# Side-chain swaps in a nanobody against type III pantothenate kinase

The target is type III pantothenate kinase, and the binder is a 114-residue nanobody (VHH). Every structure and binding outcome here comes from computation rather than experiment.

Target sequence: MDRMVKALCFDIGNTRIRYGLFGNDELMKKGEGVPDPELLKGVNYIAYTSVSSRNYEKVSRIFEQKRNVLHLSAAAQNILTINYTNPLTLGDDRVANALFLFFKFRNGLIIDAGTFITFDLVRKTTHYPLAIIPGIHLLKEIYKRGDNLKKLTPEIGKIPLPHSTGEAIASGLYSLLRGSFREILSLLSEAPDKIILTGGDAHILKDIISEAQVEEDATLWGIYFWLKNQISDFTL

Starting design: QVQLVESGGGLVQVGGSLRLSCVVSGSRLAFNPLGWYRQAPGKRREMVADISYMSYTDYAGSVKGRFTISRDNAKKTSYLQMNNVKPEDTGVYYCRLYAPTDYWGQGTQVTVSS

Structure prediction before any mutation:
Amino acid sequence: MDRMVKALCFDIGNTRIRYGLFGNDELMKKGEGVPDPELLKGVNYIAYTSVSSRNYEKVSRIFEQKRNVLHLSAAAQNILTINYTNPLTLGDDRVANALFLFFKFRNGLIIDAGTFITFDLVRKTTHYPLAIIPGIHLLKEIYKRGDNLKKLTPEIGKIPLPHSTGEAIASGLYSLLRGSFREILSLLSEAPDKIILTGGDAHILKDIISEAQVEEDATLWGIYFWLKNQISDFTL
Amino acid sequence: QVQLVESGGGLVQVGGSLRLSCVVSGSRLAFNPLGWYRQAPGKRREMVADISYMSYTDYAGSVKGRFTISRDNAKKTSYLQMNNVKPEDTGVYYCRLYAPTDYWGQGTQVTVSS
């Protein structure tokens, strides 16, 4: 009788901490922030990505109490070749997202709508990191820099002929997001087979990039797939 | 290190069926996507089918509907079920593990006869 190996995976971002408990290739439970101590019972491995020292500190005590804590980074994996001059500068979360594409779909484009919106392409066994643009929250916040604009609540909408400043902002945000996607795609020699949306604002981007499929937990799955690749308990 | 061992090749009559197996051993890479390729005499090696860890599949047009790729992740094994085989399916079939370093098996011969 094989004992189930349980892994608690953390996506430690600039805005939020997400976690997922995995066993037998299933995401059994997920949440945000610092997990309830009860969730840690029976966990064999912790694996994480982090792009935020501040948010990392919120969970570091959990990591100090476990023997099997693994950090996914560009340096920690040899599953994909990373097409960067210095792969060590690539954010952990982008590595995890590329690994999700590779292990679930073999290839594709993944767009992560977090604090920043990141574009990452996987073809064959190469990860091509693409654009980084400001996230939706950041884009909306910049309008507070304008004296006449800071009173408005920015929205996003497909409005061909705006009749107000609010509508002009909404139209502009739609065009910026849709236009960035179209241009990034047009610069590729071949269209990707799959376009995946993930991140906290994925459902907002889905209304703009309707071609894409939402995979809400992609980053957590990417961490989990990497972990399985690293440890003998899964490979034996 | 990484070894890929194909089996199940042989002689099969036109319209018949054959099942190929590929066992991956000696590597943590056993969960990577796997593919089946073939090479007919005088032709280039071509993709037949591939499969992701989560069983997302793709097929060459020439085999779609007749061949089925699958995998058993617990056994680190990929299968290629070949149904309704045709003379043009004759060739050496290779298992491939998708990684930055190419990993190929030694190949298994499939010969379709009338």

Numbering is sequential along each chain and follows no antibody scheme.

In the starting model, CDR2 supplies much of the interface. Binder D50 and D58 form salt bridges with target R106, and binder S52 hydrogen-bonds to the backbone of target K104. Binder Y53 lies against target D25, F103 and F225 and hydrogen-bonds to D25 and K228. The backbones of binder Y53 and M54 bond to that of target F103, while binder Y56 rests on target F105 and K194.

In CDR1, binder R28 meets target N229, binder F31 meets target K228, and binder P33 sits against target F102 and R106. From CDR3, binder P100 reaches target I79 and L80.

Each trial makes its swaps in the best binder so far, called the reference.

## Trial 1: N32G

Where N32G is made, the binder's predicted affinity slips. In CDR1, N32 only brushes target F102, F103 and N229, and glycine keeps faint contact with just the phenylalanines. So little contact is lost that added loop flexibility may be part of the cost. The starting design remains the reference.

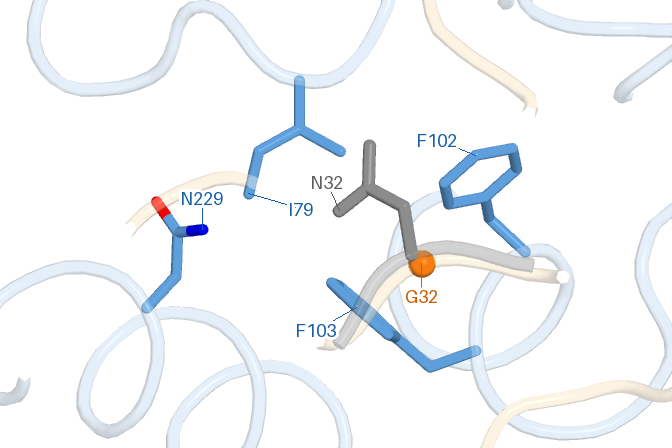
N32G near target I79, F102, F103 and N229, with the old side chain in gray, the new residue in orange and the target's residues in blue. Only one of the repeated predictions is pictured each time, with dashes for its possible hydrogen bonds; the text follows the consensus of the predictions, so the two can differ.

## Trial 2: L29G/F31D/Y56T

The L29G/F31D/Y56T variant's computed affinity appears far lower than the reference's. In CDR1, G29 loses a light touch on target N229, and D31 gives up phenylalanine's packing on target K228. In CDR2, T56 keeps target F105 and bonds to the K104 backbone, but no longer reaches K194.

The pose shifts: binder P33 trades target F102 and R106 for F103, binder P100 leaves target I79, and binder R28 gains contacts with target N229 and S232. Shrinking three side chains plausibly removes too much packing surface, though no single swap can be blamed. None is kept.

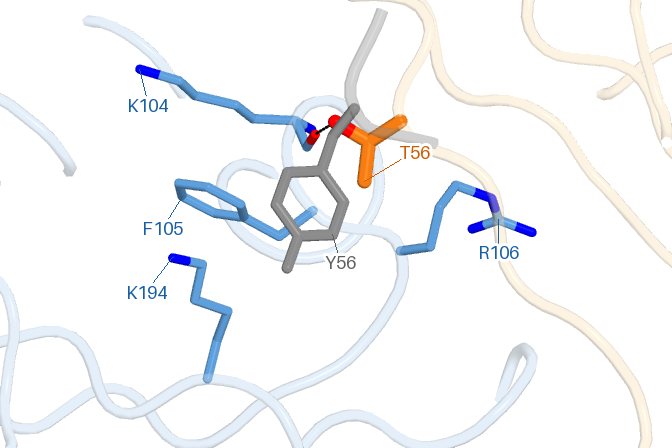
Y56T with target K104, F105, R106 and K194.

## Trial 3: L29E

Given L29E, predicted binding to the target rises. Leucine and glutamate alike only graze target N229 from this CDR1 position, while elsewhere binder Y53 gains packing on target K228. A charged side chain may suit the edge of the interface better than a hydrophobic one, but the local contacts do not explain the gain. The L29E variant becomes the reference.

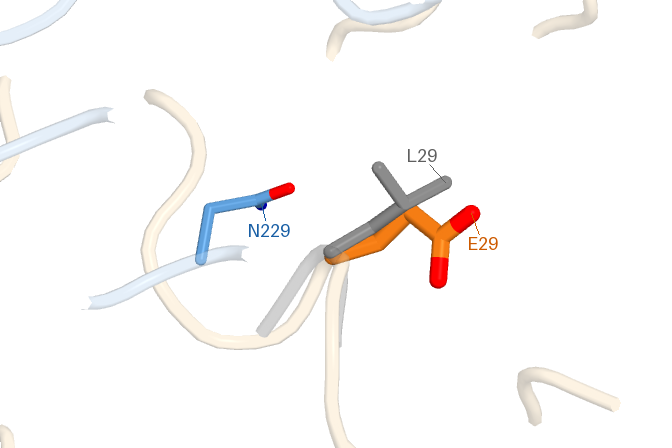
L29E beside target N229.

## Trial 4: F31H

F31H leaves the nanobody a roughly equal binder in the prediction. In the reference, binder F31 lies against target K228 and F234, whereas histidine retains only K228. Its smaller, more polar ring seems an adequate substitute against the lysine, which suggests that the F234 contact is dispensable. The reference keeps F31.

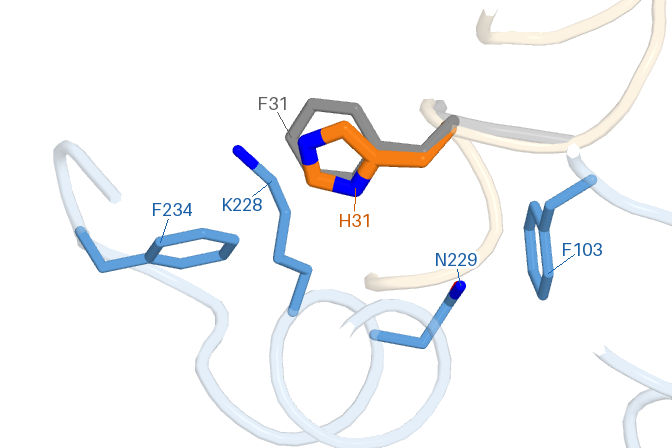
F31H with target F103, K228, N229 and F234.

## Trial 5: S27V/R28T/D50W

Carrying S27V/R28T/D50W, the binder is predicted to underperform the reference by a wide margin. The variant cannot be placed reliably on the target, so its contacts are unknown. In the reference, binder S27 makes no lasting contact, binder R28 packs and hydrogen-bonds with target N229, and binder D50 pairs with target R106.

Replacing that aspartate with a bulky, neutral tryptophan rules out its salt bridge. This is a plausible cause, but the CDR1 swaps may also contribute. All three are dropped.

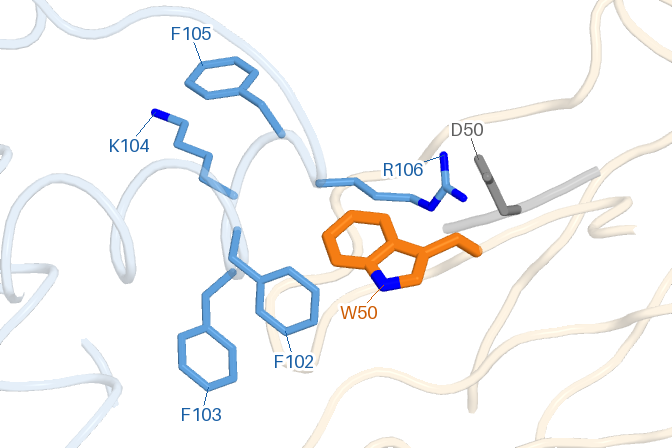
D50W beside the target stretch from F102 to R106.

## Trial 6: S52E

The S52E variant is expected to bind much less strongly. The small serine in CDR2 fits against target K104 and hydrogen-bonds to its backbone. With glutamate, no dependable pose emerges. Although target K104 and R106 offer positive charge nearby, the longer side chain probably lacks room so close to the target's main chain. S52 stays.

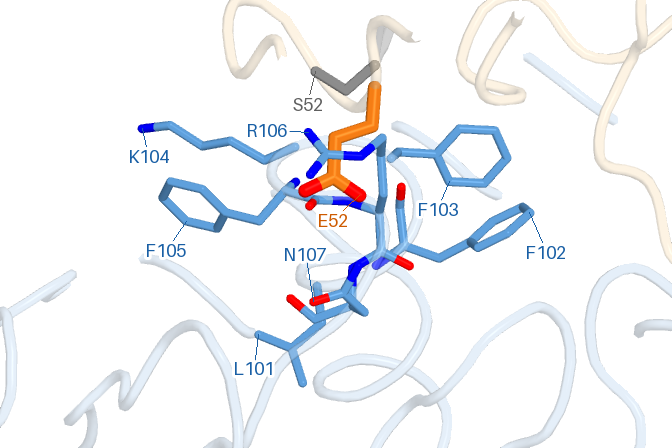
S52E laid onto the earlier design's pose, with target residues L101 through N107.

## Trial 7: Y53K

Where Y53K is made, modelled affinity falls steeply. Binder Y53 combines ring packing on target F103, F225 and K228 with hydrogen bonds to target D25 and K228. Lysine could in principle pair with D25, but the variant finds no convincing placement. The likely inference is that this patch favors a broad ring with a polar tip, which a flexible, charged chain cannot imitate. Y53 stays.

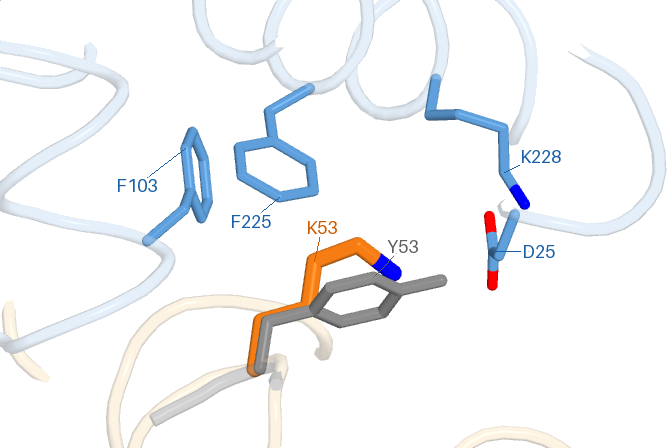
Y53K with target D25, F103, F225 and K228.

## Trial 8: N32Y/Y98E/P100K

Compared with the reference, the N32Y/Y98E/P100K variant seemingly has higher predicted affinity. In CDR1, Y32 keeps asparagine's contact with target F102 and extends to I79. In CDR3, position 98 exchanges tyrosine's packing on target F102 for a glutamate salt bridge with R106. Where binder P100 rests on target I79 and L80, K100 runs along target N78, L80 and T81, hydrogen-bonding to the side chain and backbone of N78.

Elsewhere, binder F31 gains target N229, binder Y53 loses its packing on target K228, and binder R96 comes near the like-charged target R106. The added packing and polar pairing probably outweigh these drawbacks, but the credit cannot be divided among the swaps. All three join L29E in the reference.

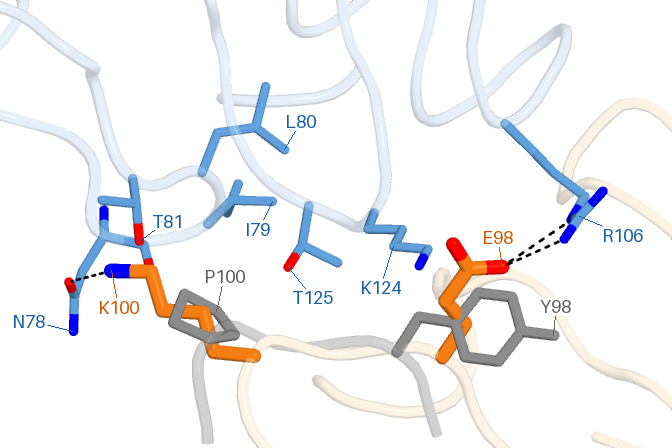
P100K and Y98E with target N78, I79, L80, T81 and R106.

## Trial 9: S52R

Given S52R, computed binding drops sharply. Serine's hydrogen bond to the target K104 backbone gives way to arginine's bonds with the backbones of target F102 and F103, and the new positive charge lands near target R106. The binder shifts, so its R28 loses a backbone hydrogen bond to target N229, its F31 leaves N229, and its Y32 leaves target I79.

Long side chains of either charge fare badly at position 52, which points to size as the shared problem. The reference is unchanged.

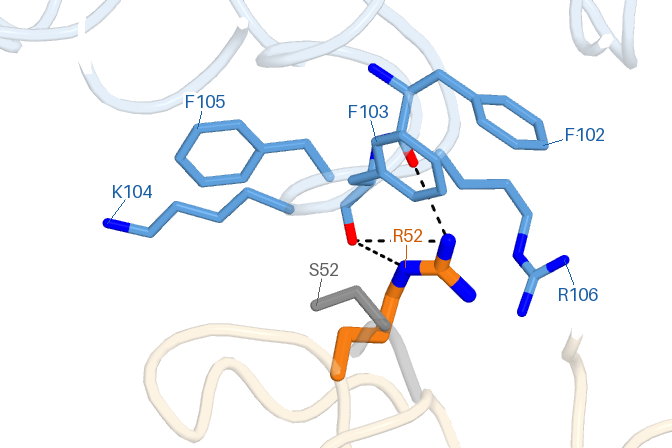
S52R with target F102, F103, K104, F105 and R106.

## Trial 10: F31I

F31I leaves the nanobody a stronger predicted binder. Isoleucine preserves the CDR1 contacts with target K228 and N229 and trades S232 for F103. Binder Y32 also gains target F103. Meanwhile, binder Y53 loses its packing on F103 and its hydrogen bond to target K228, and binder M54 loses its backbone bond to F103.

A compact, branched hydrophobic residue may let CDR1 settle against this helical phenylalanine well enough to offset the CDR2 losses. F31I is carried forward.

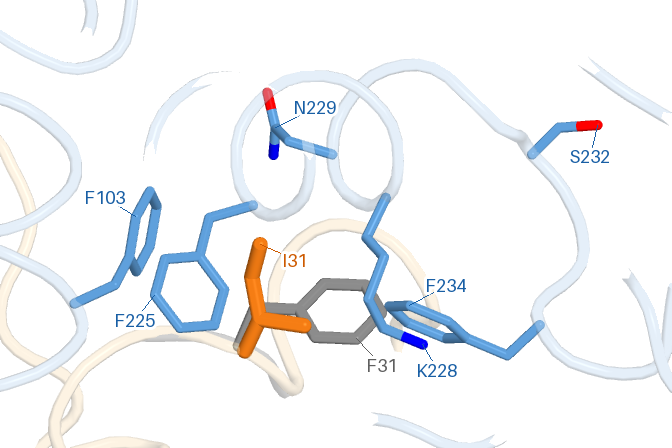
F31I with target F103, F225, K228, N229, S232 and F234.

## Trial 11: R28Y

With R28Y, the binder underperforms the reference in modelled binding. In CDR1, R28 lies against target N229, bonds to it through the binder's backbone, and also hydrogen-bonds to the backbone of target Q230. Tyrosine keeps only the packing. The missing hydrogen bonds at this end of the target helix probably account for the decline. R28 stays.

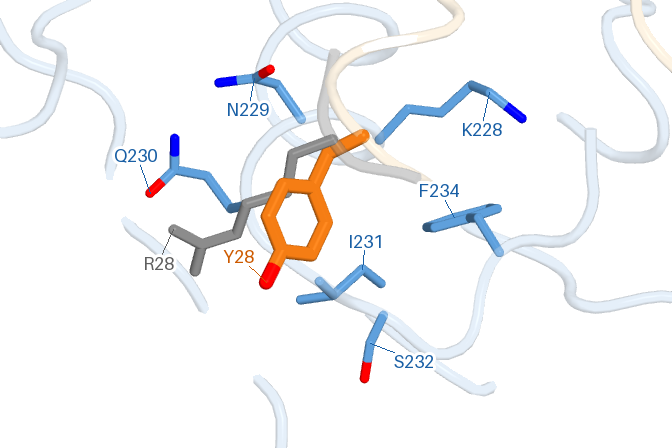
R28Y with target K228 through S232 and F234.

## Trial 12: A99P

The A99P variant probably binds far less strongly, by the prediction. Both residues merely skim target T125, so the changes lie elsewhere. Binder K100 loses a hydrogen bond to target N78, and binder Y32 loses target I79. Binder R96 moves away from target R106, but any electrostatic relief seems insufficient. Proline restricts the backbone and may distort CDR3, displacing its neighbors. A99 stays.

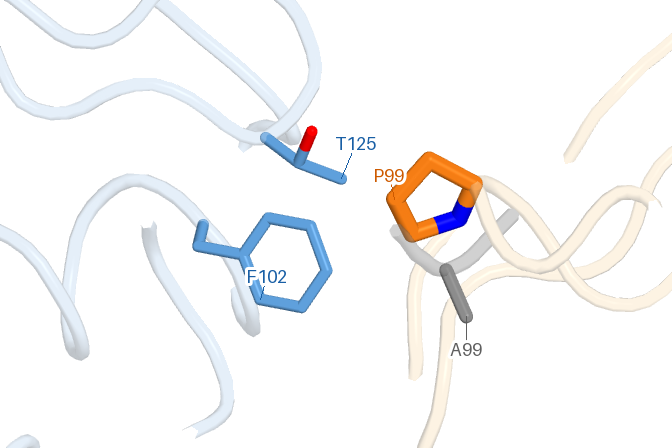
A99P with target F102 and T125.

## Trial 13: Y56R

Where Y56R is made, expected affinity declines. In CDR2, Y56 rests on target F105 and K194. Arginine keeps F105 and adds target K104, but loses the K194 packing and brings a positive charge close to that lysine. Repulsion and the loss of the aromatic ring are both plausible costs. Y56 stays.

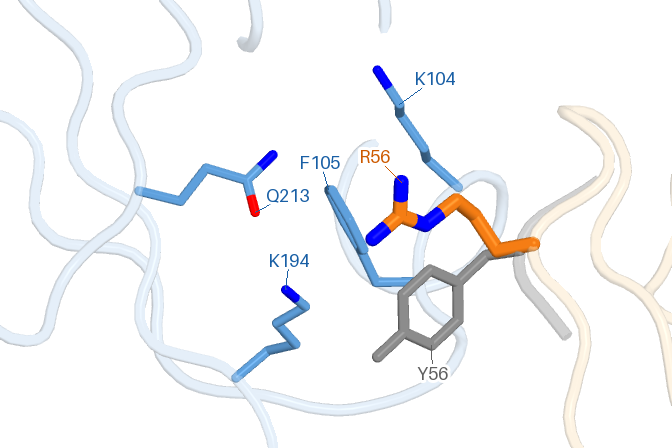
Y56R with target K104, F105, K194 and Q213.

## Trial 14: I51P

The I51P variant's predicted affinity appears far lower than the reference's. Binder I51 has only slight contact with target R106, yet the proline variant yields no trustworthy pose. Direct contacts do not explain this. Proline removes a backbone hydrogen-bond donor and may deform the segment that presents binder D50 and S52. I51 stays.

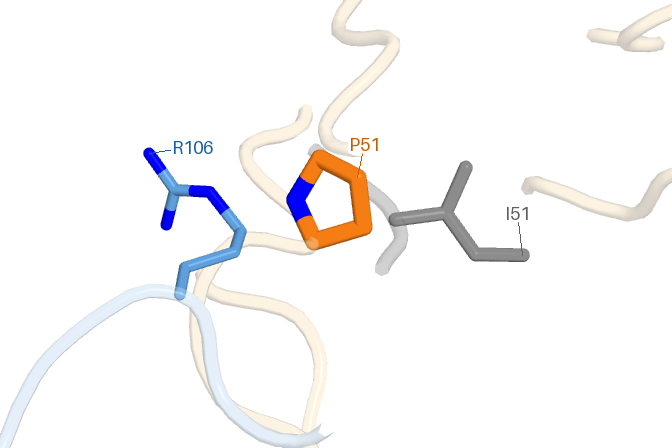
I51P laid onto the earlier design's pose, beside target R106.

## The final design

The best design is the reference from trial 10, carrying L29E/F31I/N32Y/Y98E/P100K. It is predicted to bind far better than the starting design, and its interface is modelled with confidence.

Final sequence: QVQLVESGGGLVQVGGSLRLSCVVSGSREAIYPLGWYRQAPGKRREMVADISYMSYTDYAGSVKGRFTISRDNAKKTSYLQMNNVKPEDTGVYYCRLEAKTDYWGQGTQVTVSS

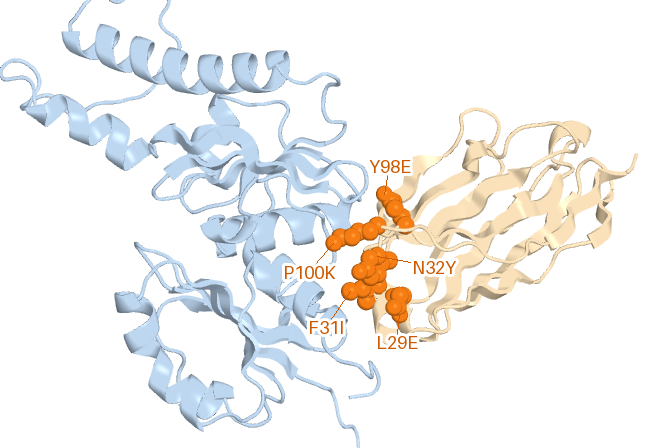
The whole final complex, with the target in pale blue, the binder in pale orange and the side chains that differ from the start as orange spheres.

## What this target wants

The predictions favor acidic binder residues around target R106, supplied here by D50, D58 and E98, though none is tested alone. In CDR2, they favor a small hydrogen-bonding serine at 52, a tyrosine at 53 against target D25 and F225, and a neutral aromatic at 56 against target F105 and K194.

In CDR1, they favor arginine at 28 for its hydrogen bonds, glutamate at the peripheral position 29, and a branched hydrophobic residue at 31 against target F103. Binder Y32, covering target I79, F102 and F103, and binder K100, bonding to target N78, are supported as a set with E98.

The predictions argue against long, charged side chains at binder position 52, positive residues replacing the tyrosines at 53 or 56, and glycine at 32. They also disfavor proline at 51 or 99, even though those positions hardly meet the target.